# Substitutions in a nanobody against a DUF2158 domain-containing protein

Target, a DUF2158 domain-containing protein from Paracoccaceae: MKVELGSVVYLKSGGPLMTVEELGEHADARCAWFVDLAVQREWFALAALQPQDPPKAGVASPAKKVVK

Starting nanobody: QVQLVESGGGSVQAGGSLRLSCAASGSVSSLFAMGWFRQAPGKEREGVAALIIIAGPPYYANSVKGRFTVSLDNAKNTVYLQMNSLKPEDTALYYCAALRYPRGGNSSGGEWDYWGQGTQVTVSA

Backbone model:
Amino acid sequence: MKVELGSVVYLKSGGPLMTVEELGEHADARCAWFVDLAVQREWFALAALQPQDPPKAGVASPAKKVVK
Amino acid sequence: QVQLVESGGGSVQAGGSLRLSCAASGSVSSLFAMGWFRQAPGKEREGVAALIIIAGPPYYANSVKGRFTVSLDNAKNTVYLQMNSLKPEDTALYYCAALRYPRGGNSSGGEWDYWGQGTQVTVSA
């Protein structure tokens, strides 16, 4: 299971797609998503997360931080 | 401190297109997401579209899906909103907004941290 910053993930139990905003020190990650364009943020254990499309990203090229 | 400057608003007839731009300056490395909101007279401000800067799919309000596209030009720190198939009900003051990474904690209020001054979009029948 490969979860890193910017990974798109969902809870193994089901739920919305989220983006990993921060990796924690205790095998956890803060994930963010939107409801009506209001940001939602919660910490989840990495073991509870299922990556949808690990590392390929595909969208913007490069890890170059489309976002910078 | 981040400053947001919108441009590209104007008047078009129904069915037309406009492209809005929002240039971000200042501490742009602190930003997690950028997005667009709008407010029509007598209505509450509503979210239109958002893009998470590091990665992820764009987010859209249901009323604009398929018609509006949000995109980002990293080299210019500029987010765009391409608006196609415009309808009179899209008439509003459109705001760019930016959301930073939280400082030292959970930020569950849902409010965006920085706002532009707005650009008017008017769609006539």

The site lay mostly on the target's strands, with hydrophobic Phe34, Leu37 and Val39 alongside polar Thr19 and charged Glu21, Arg30 and Arg41. Residues are numbered sequentially along each chain, not by an antibody scheme.

Structures and binding changes alike came from computational prediction, not from the lab. Each candidate was built on and compared with the reference, the best design up to that point, and only improvements were carried forward.

## Gly56Arg + Trp112Ile

Gly56 in CDR2 grazed target Val8 and Thr19, while Trp112 in CDR3 lay against target Phe34 and hydrogen-bonded to the Leu37 backbone. With both substitutions, predicted binding went down sharply. No reliable pose emerged, and the damage could not be assigned to either change.

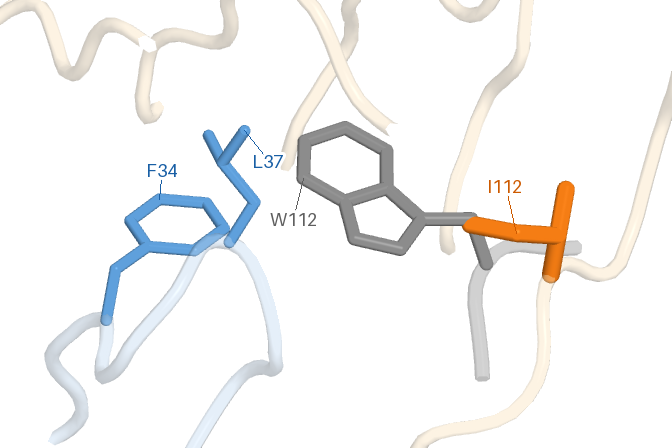
Trp112Ile near target Phe34 and Leu37, with the old side chain gray, the new one orange and target residues blue. Here and below, any dashes link polar atoms that lie close in one sampled model; only those that persist from model to model count as bonds in the text.

## Arg100Pro

Arg100 in CDR3 made a backbone hydrogen bond to target Arg41. The predicted effect of proline on binding was neutral. The bond survived a shift in pose that brought binder Pro57 against target Leu17, suggesting that the arginine side chain was dispensable.

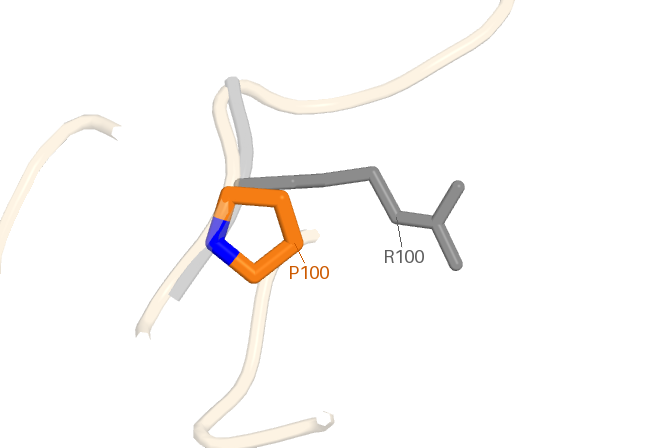
Arg100Pro in close-up.

## Phe32Asn + Leu99Ile

Phe32 in CDR1 rested on target Glu21 and Ala32, and Leu99 in CDR3 on target Phe34, Val39 and Arg41. With this pair applied, binding was expected to weaken. The complex could not be modelled with confidence; either the lost ring or the altered branching may have disturbed packing.

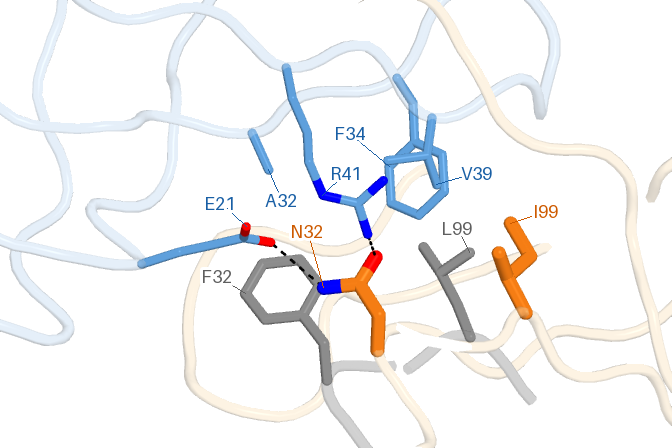
Phe32Asn + Leu99Ile with target Glu21, Ala32, Phe34, Val39 and Arg41.

## Tyr59Thr

Tyr59 in CDR2 leaned on target Phe34. The threonine candidate was predicted to bind about as well as the reference. Thr59 touched target Phe34 and Leu37, perhaps offsetting a contact lost between binder Leu99 and that phenylalanine.

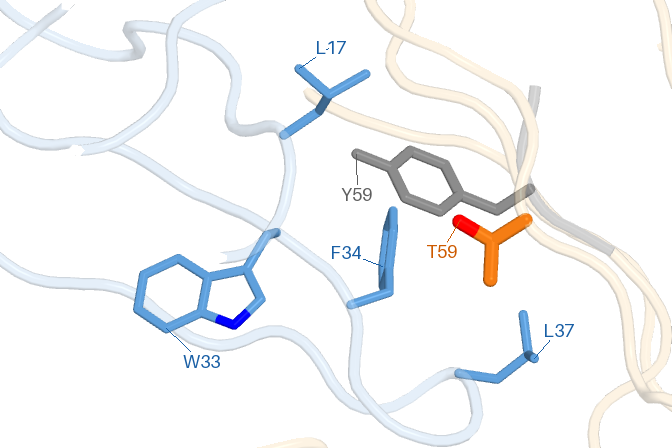
Tyr59Thr with target Leu17, Trp33, Phe34 and Leu37.

## Leu99Tyr

Leu99, seated against target Phe34, Val39 and Arg41, was next changed alone. The computed result was a loss of binding relative to the reference. There was no dependable pose to inspect, but a rigid, hydroxyl-bearing ring may have fitted poorly where leucine sat.

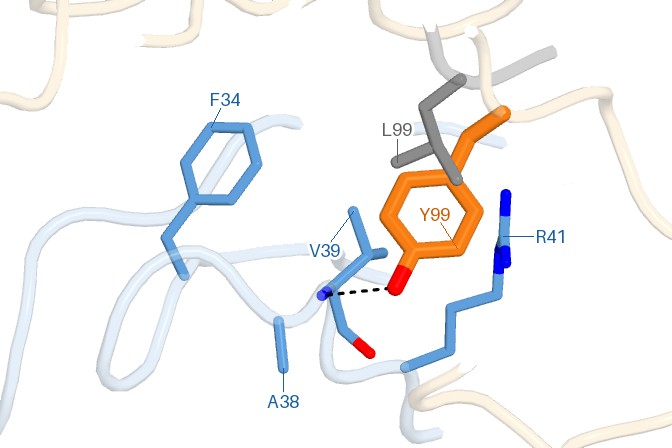
Leu99Tyr with target Phe34, Ala38, Val39 and Arg41.

## Pro57Leu

Pro57 in CDR2 only brushed target Val8. Carrying leucine, the binder was improved in predicted binding and became the reference. Leu57 made just marginal contact with target Val8 and Thr19, too little to explain the gain.

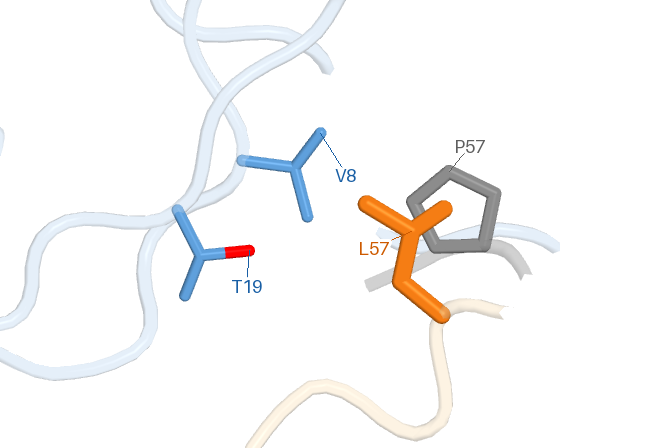
Pro57Leu near target Val8 and Thr19, with the old binder laid onto the new pose.

## Phe32Ile + Leu99Phe

In this reference, Phe32 covered target Thr19, Glu21 and Ala32, while Leu99 met target Phe34 and Val39. With the two substitutions, modelled binding fell steeply. No trustworthy pose was found. Both new residues were hydrophobic, so shape probably mattered at one position or both.

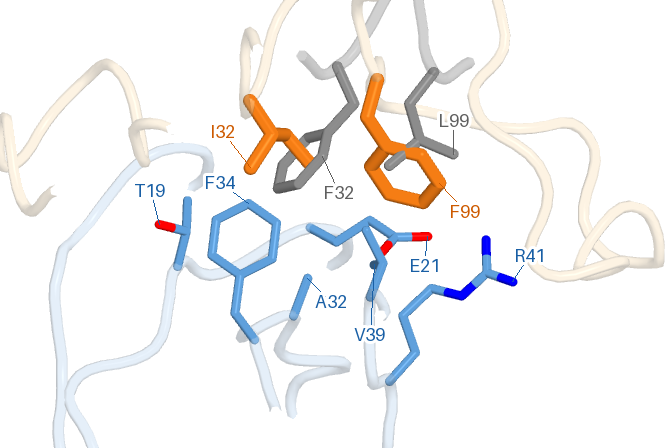
Phe32Ile + Leu99Phe with target Thr19, Glu21, Ala32, Phe34 and Val39.

## Pro102Ala

Pro102 in CDR3 sat against target Glu21, Arg30 and Arg41. The predicted effect of alanine was an improvement in binding, and it was kept. Ala102 still touched target Arg41, and its backbone now hydrogen-bonded to target Glu21 and Arg30. Replacing proline frees an amide NH and loosens the backbone, which plausibly suited this charged patch.

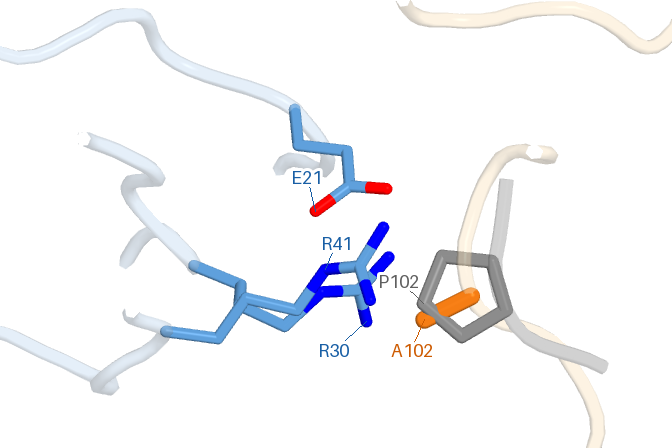
Pro102Ala with target Glu21, Arg30 and Arg41.

## Ala102Val

Valine then replaced Ala102, which bonded to target Glu21 and Arg30 and touched Arg41. Binding was expected to weaken. All those contacts persisted and binder Gly104 gained a backbone bond to target Glu22, so the contacts did not explain the loss. The pose shifted, possibly to accommodate the branched side chain.

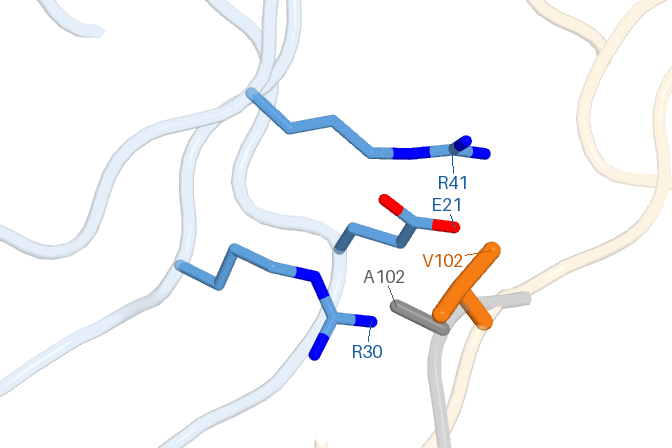
Ala102Val with target Glu21, Arg30 and Arg41.

## Ala55Pro + Ala102Asp

Ala55 in CDR2 skimmed target Gly6, Val8 and Thr19, and Ala102 engaged target Glu21, Arg30 and Arg41. This candidate was predicted to bind less tightly than the reference. Pro55 met target Val8, binder Ile54 left target Gly6, and Asp102 kept the backbone bonds while lying against both arginines. Either a constrained CDR2 or repulsion from target Glu21 could have been responsible.

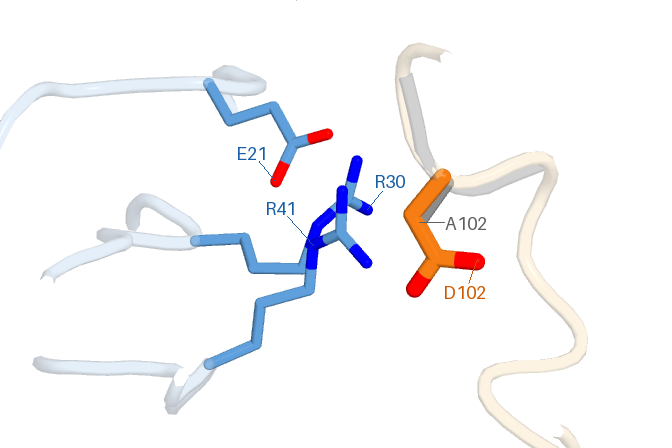
Ala102Asp with target Glu21, Arg30 and Arg41.

## Ser107Thr + Gly109Arg

In CDR3, Ser107 scarcely reached target Arg41, and Gly109 lightly touched target Val39 and Arg41. The computed result was a gain in binding, and both substitutions entered the reference.

Thr107 nestled against target Arg30, Arg41 and Glu42. Arg109 formed a salt bridge with target Glu42 and hydrogen bonds to Gln40 and the Arg41 backbone. Binder Asn106 and Ser108 also gained bonds to target Arg30 and Arg41, respectively. Fuller engagement of these strands probably helped, though neither substitution was tested alone.

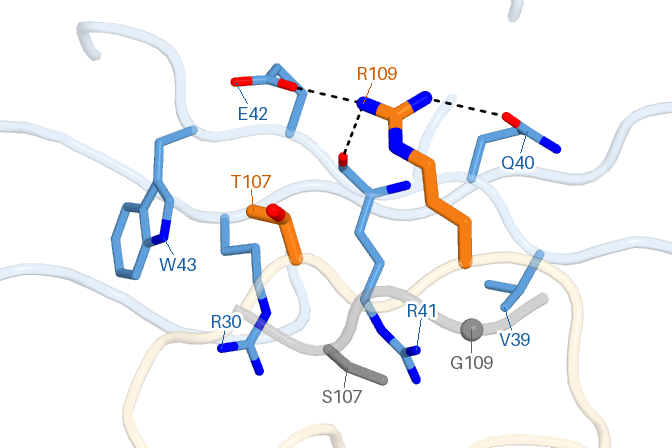
Ser107Thr + Gly109Arg with target Arg30, Gln40, Arg41 and Glu42, the old binder laid onto the new pose.

## Asn106Gly + Ser108Gly

Asn106 bonded through its backbone to target Arg30, and Ser108 through backbone and side chain to target Arg41. The modelled effect of the glycines on binding was neutral. Gly108 paired backbone to backbone with target Arg41, binder Thr107 traded target Arg30 for Trp43, and binder Arg109 lost hydrogen bonds. Gains and losses apparently balanced.

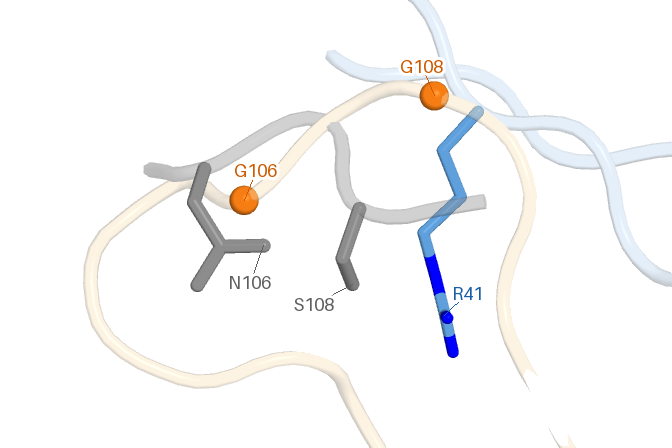
Asn106Gly + Ser108Gly with target Arg41.

## Ser108Gly + Trp112Phe

Ser108 hydrogen-bonded to target Arg41, while Trp112 contacted target Phe34 and the Leu37 backbone. With both replaced, binding was expected to persist essentially unchanged. Gly108 again paired with the target backbone, and Phe112 stayed on target Phe34 without the bond to Leu37, which may have been enough.

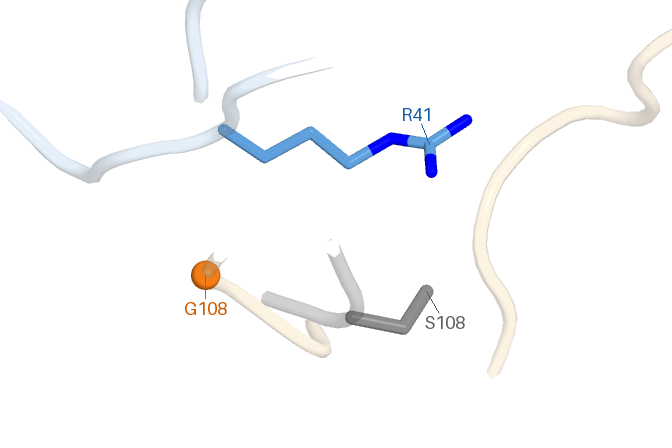
Ser108Gly near target Arg41, with the old binder laid onto the new pose.

## Trp112Phe

Trp112, on target Phe34 and bonded to Leu37, was then replaced alone. The candidate was predicted to bind about as tightly as the reference. Phe112 preserved the ring contact, suggesting that the indole hydrogen bond contributed little.

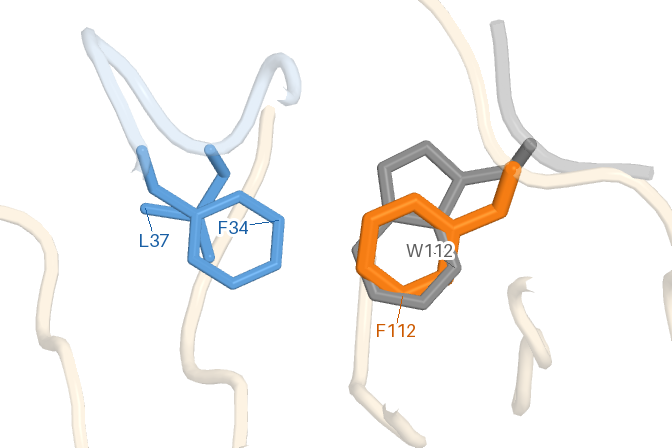
Trp112Phe with target Phe34 and Leu37.

## Ala50Asp + Leu99Gln

Ala50 in CDR2 and Leu99 both bordered target Phe34, with Leu99 also on target Val39. The computed result was a large loss of binding. The binder could not be placed reliably. Burying charged or polar groups against a hydrophobic patch is costly, so either substitution could have contributed.

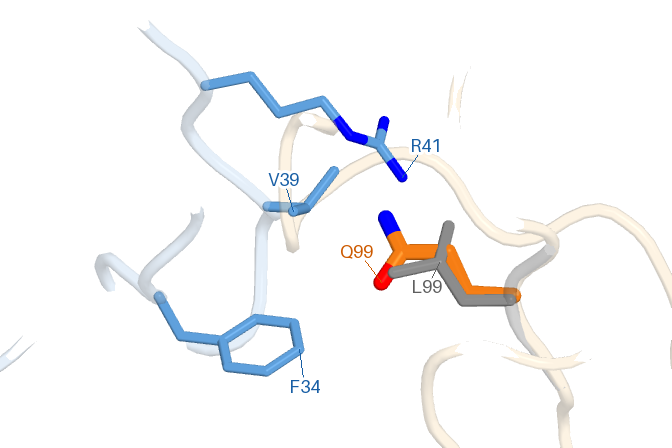
Leu99Gln near target Phe34, Val39 and Arg41, with the candidate laid onto the earlier pose.

## Ala55Ser + Ser108Gly

Ala55 lay at the fringe of target Gly6, Val8 and Thr19, and Ser108 bonded to target Arg41. Carrying this pair, the binder was improved in predicted binding and became the reference.

Ser55 pressed against target Thr19 and hydrogen-bonded to it, while binder Leu57 reached target Leu17. Gly108 paired with the target Arg41 backbone as nearby CDR3 contacts rearranged. Because earlier candidates with Gly108 were neutral, Ser55 was the likelier contributor, although it was never tried alone.

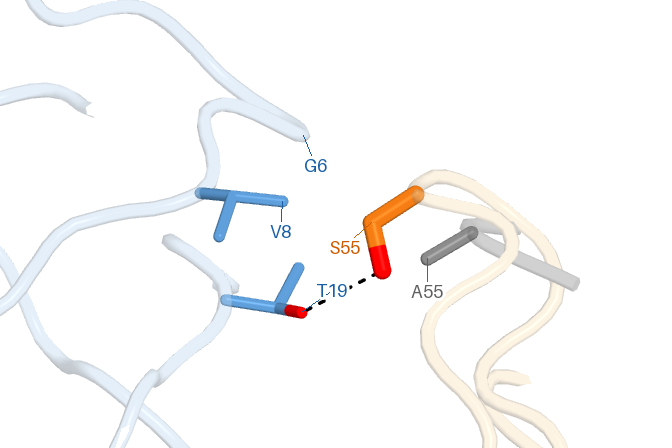
Ala55Ser with target Gly6, Val8 and Thr19.

## Phe32Arg

The Phe32 ring spanned target Thr19, Glu21 and Ala32. With arginine there, predicted binding dropped greatly. Arg32 hardly reached target Glu21 and Arg41. Despite new CDR2 contacts, binder Leu99 lost target Phe34, and binder Tyr101 and Ala102 lost interactions with target Glu21. The ring may have both filled this space and supported CDR3.

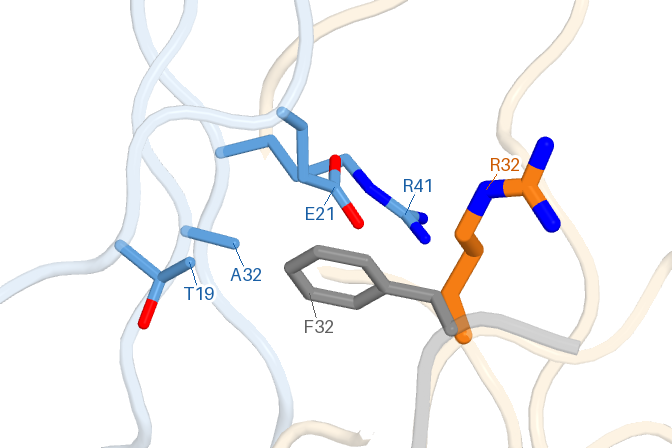
Phe32Arg with target Thr19, Glu21, Ala32 and Arg41.

## Tyr59Leu + Tyr101Arg

Tyr59 now hydrogen-bonded to the target Leu17 backbone and rested on Trp33 and Phe34, while Tyr101 in CDR3 lay against target Glu21. The predicted effect was a large reduction in binding. Leu59 touched target Phe34 and Leu37 but lacked the hydrogen bond, and Arg101 met target Glu21 without a salt bridge. Binder Ala33 and Ala50 lost contact with target Phe34. Removing either tyrosine may have loosened the fit.

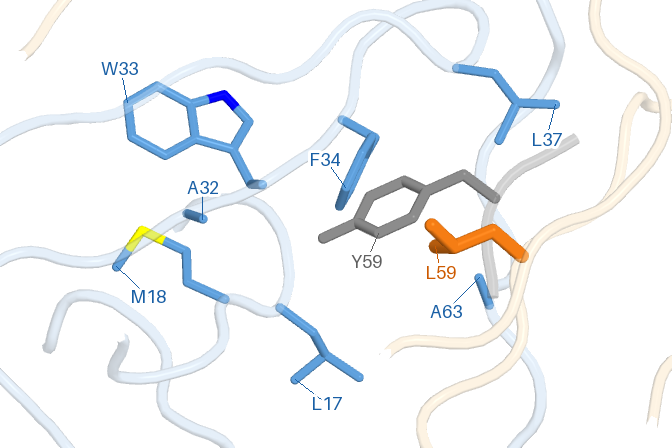
Tyr59Leu with target Leu17, Trp33, Phe34 and Leu37.

## The resulting design

The best design carried Ala55Ser + Pro57Leu + Pro102Ala + Ser107Thr + Ser108Gly + Gly109Arg. It was predicted to bind far better than the start, with a confidently modelled interface.

Final sequence: QVQLVESGGGSVQAGGSLRLSCAASGSVSSLFAMGWFRQAPGKEREGVAALIIISGLPYYANSVKGRFTVSLDNAKNTVYLQMNSLKPEDTALYYCAALRYARGGNTGRGEWDYWGQGTQVTVSA

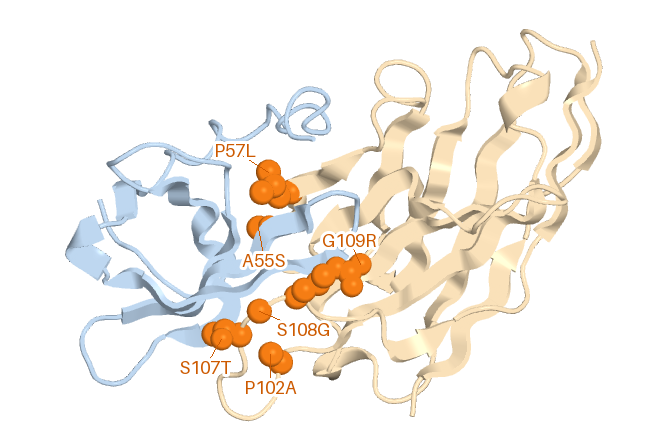
The final complex, with the target pale blue, the binder pale orange and substituted side chains as orange spheres.

## What this target wants from a binder

The predictions favored a nonpolar surround for target Phe34, supplied by binder Ala33, Ala50, Ile52, Tyr59, Leu99 and Trp112, together with the binder's Phe32 ring over target Thr19, Glu21 and Ala32. Position 112 accepted phenylalanine as well as tryptophan. Position 59 tolerated threonine in the starting design, though that may not extend to later ones.

Around this core, they favored small residues able to hydrogen-bond: serine at 55 toward target Thr19, and alanine at 102 with its backbone toward target Glu21. Thr107 and Arg109 helped as a pair, although the arginine's salt bridge was absent from the final model, where binder Gly108 and Gly110 paired with the backbone of target Arg41 and Val39. Leucine was preferred to proline at 57 for unclear reasons.

The predictions argued against replacing binder Phe32 or Leu99, since every candidate that did so lost ground, though only Phe32Arg and Leu99Tyr were isolated. They also disfavored valine at 102 and, on evidence from paired substitutions only, polar groups at 50 and 99 or the joint removal of Tyr59 and Tyr101.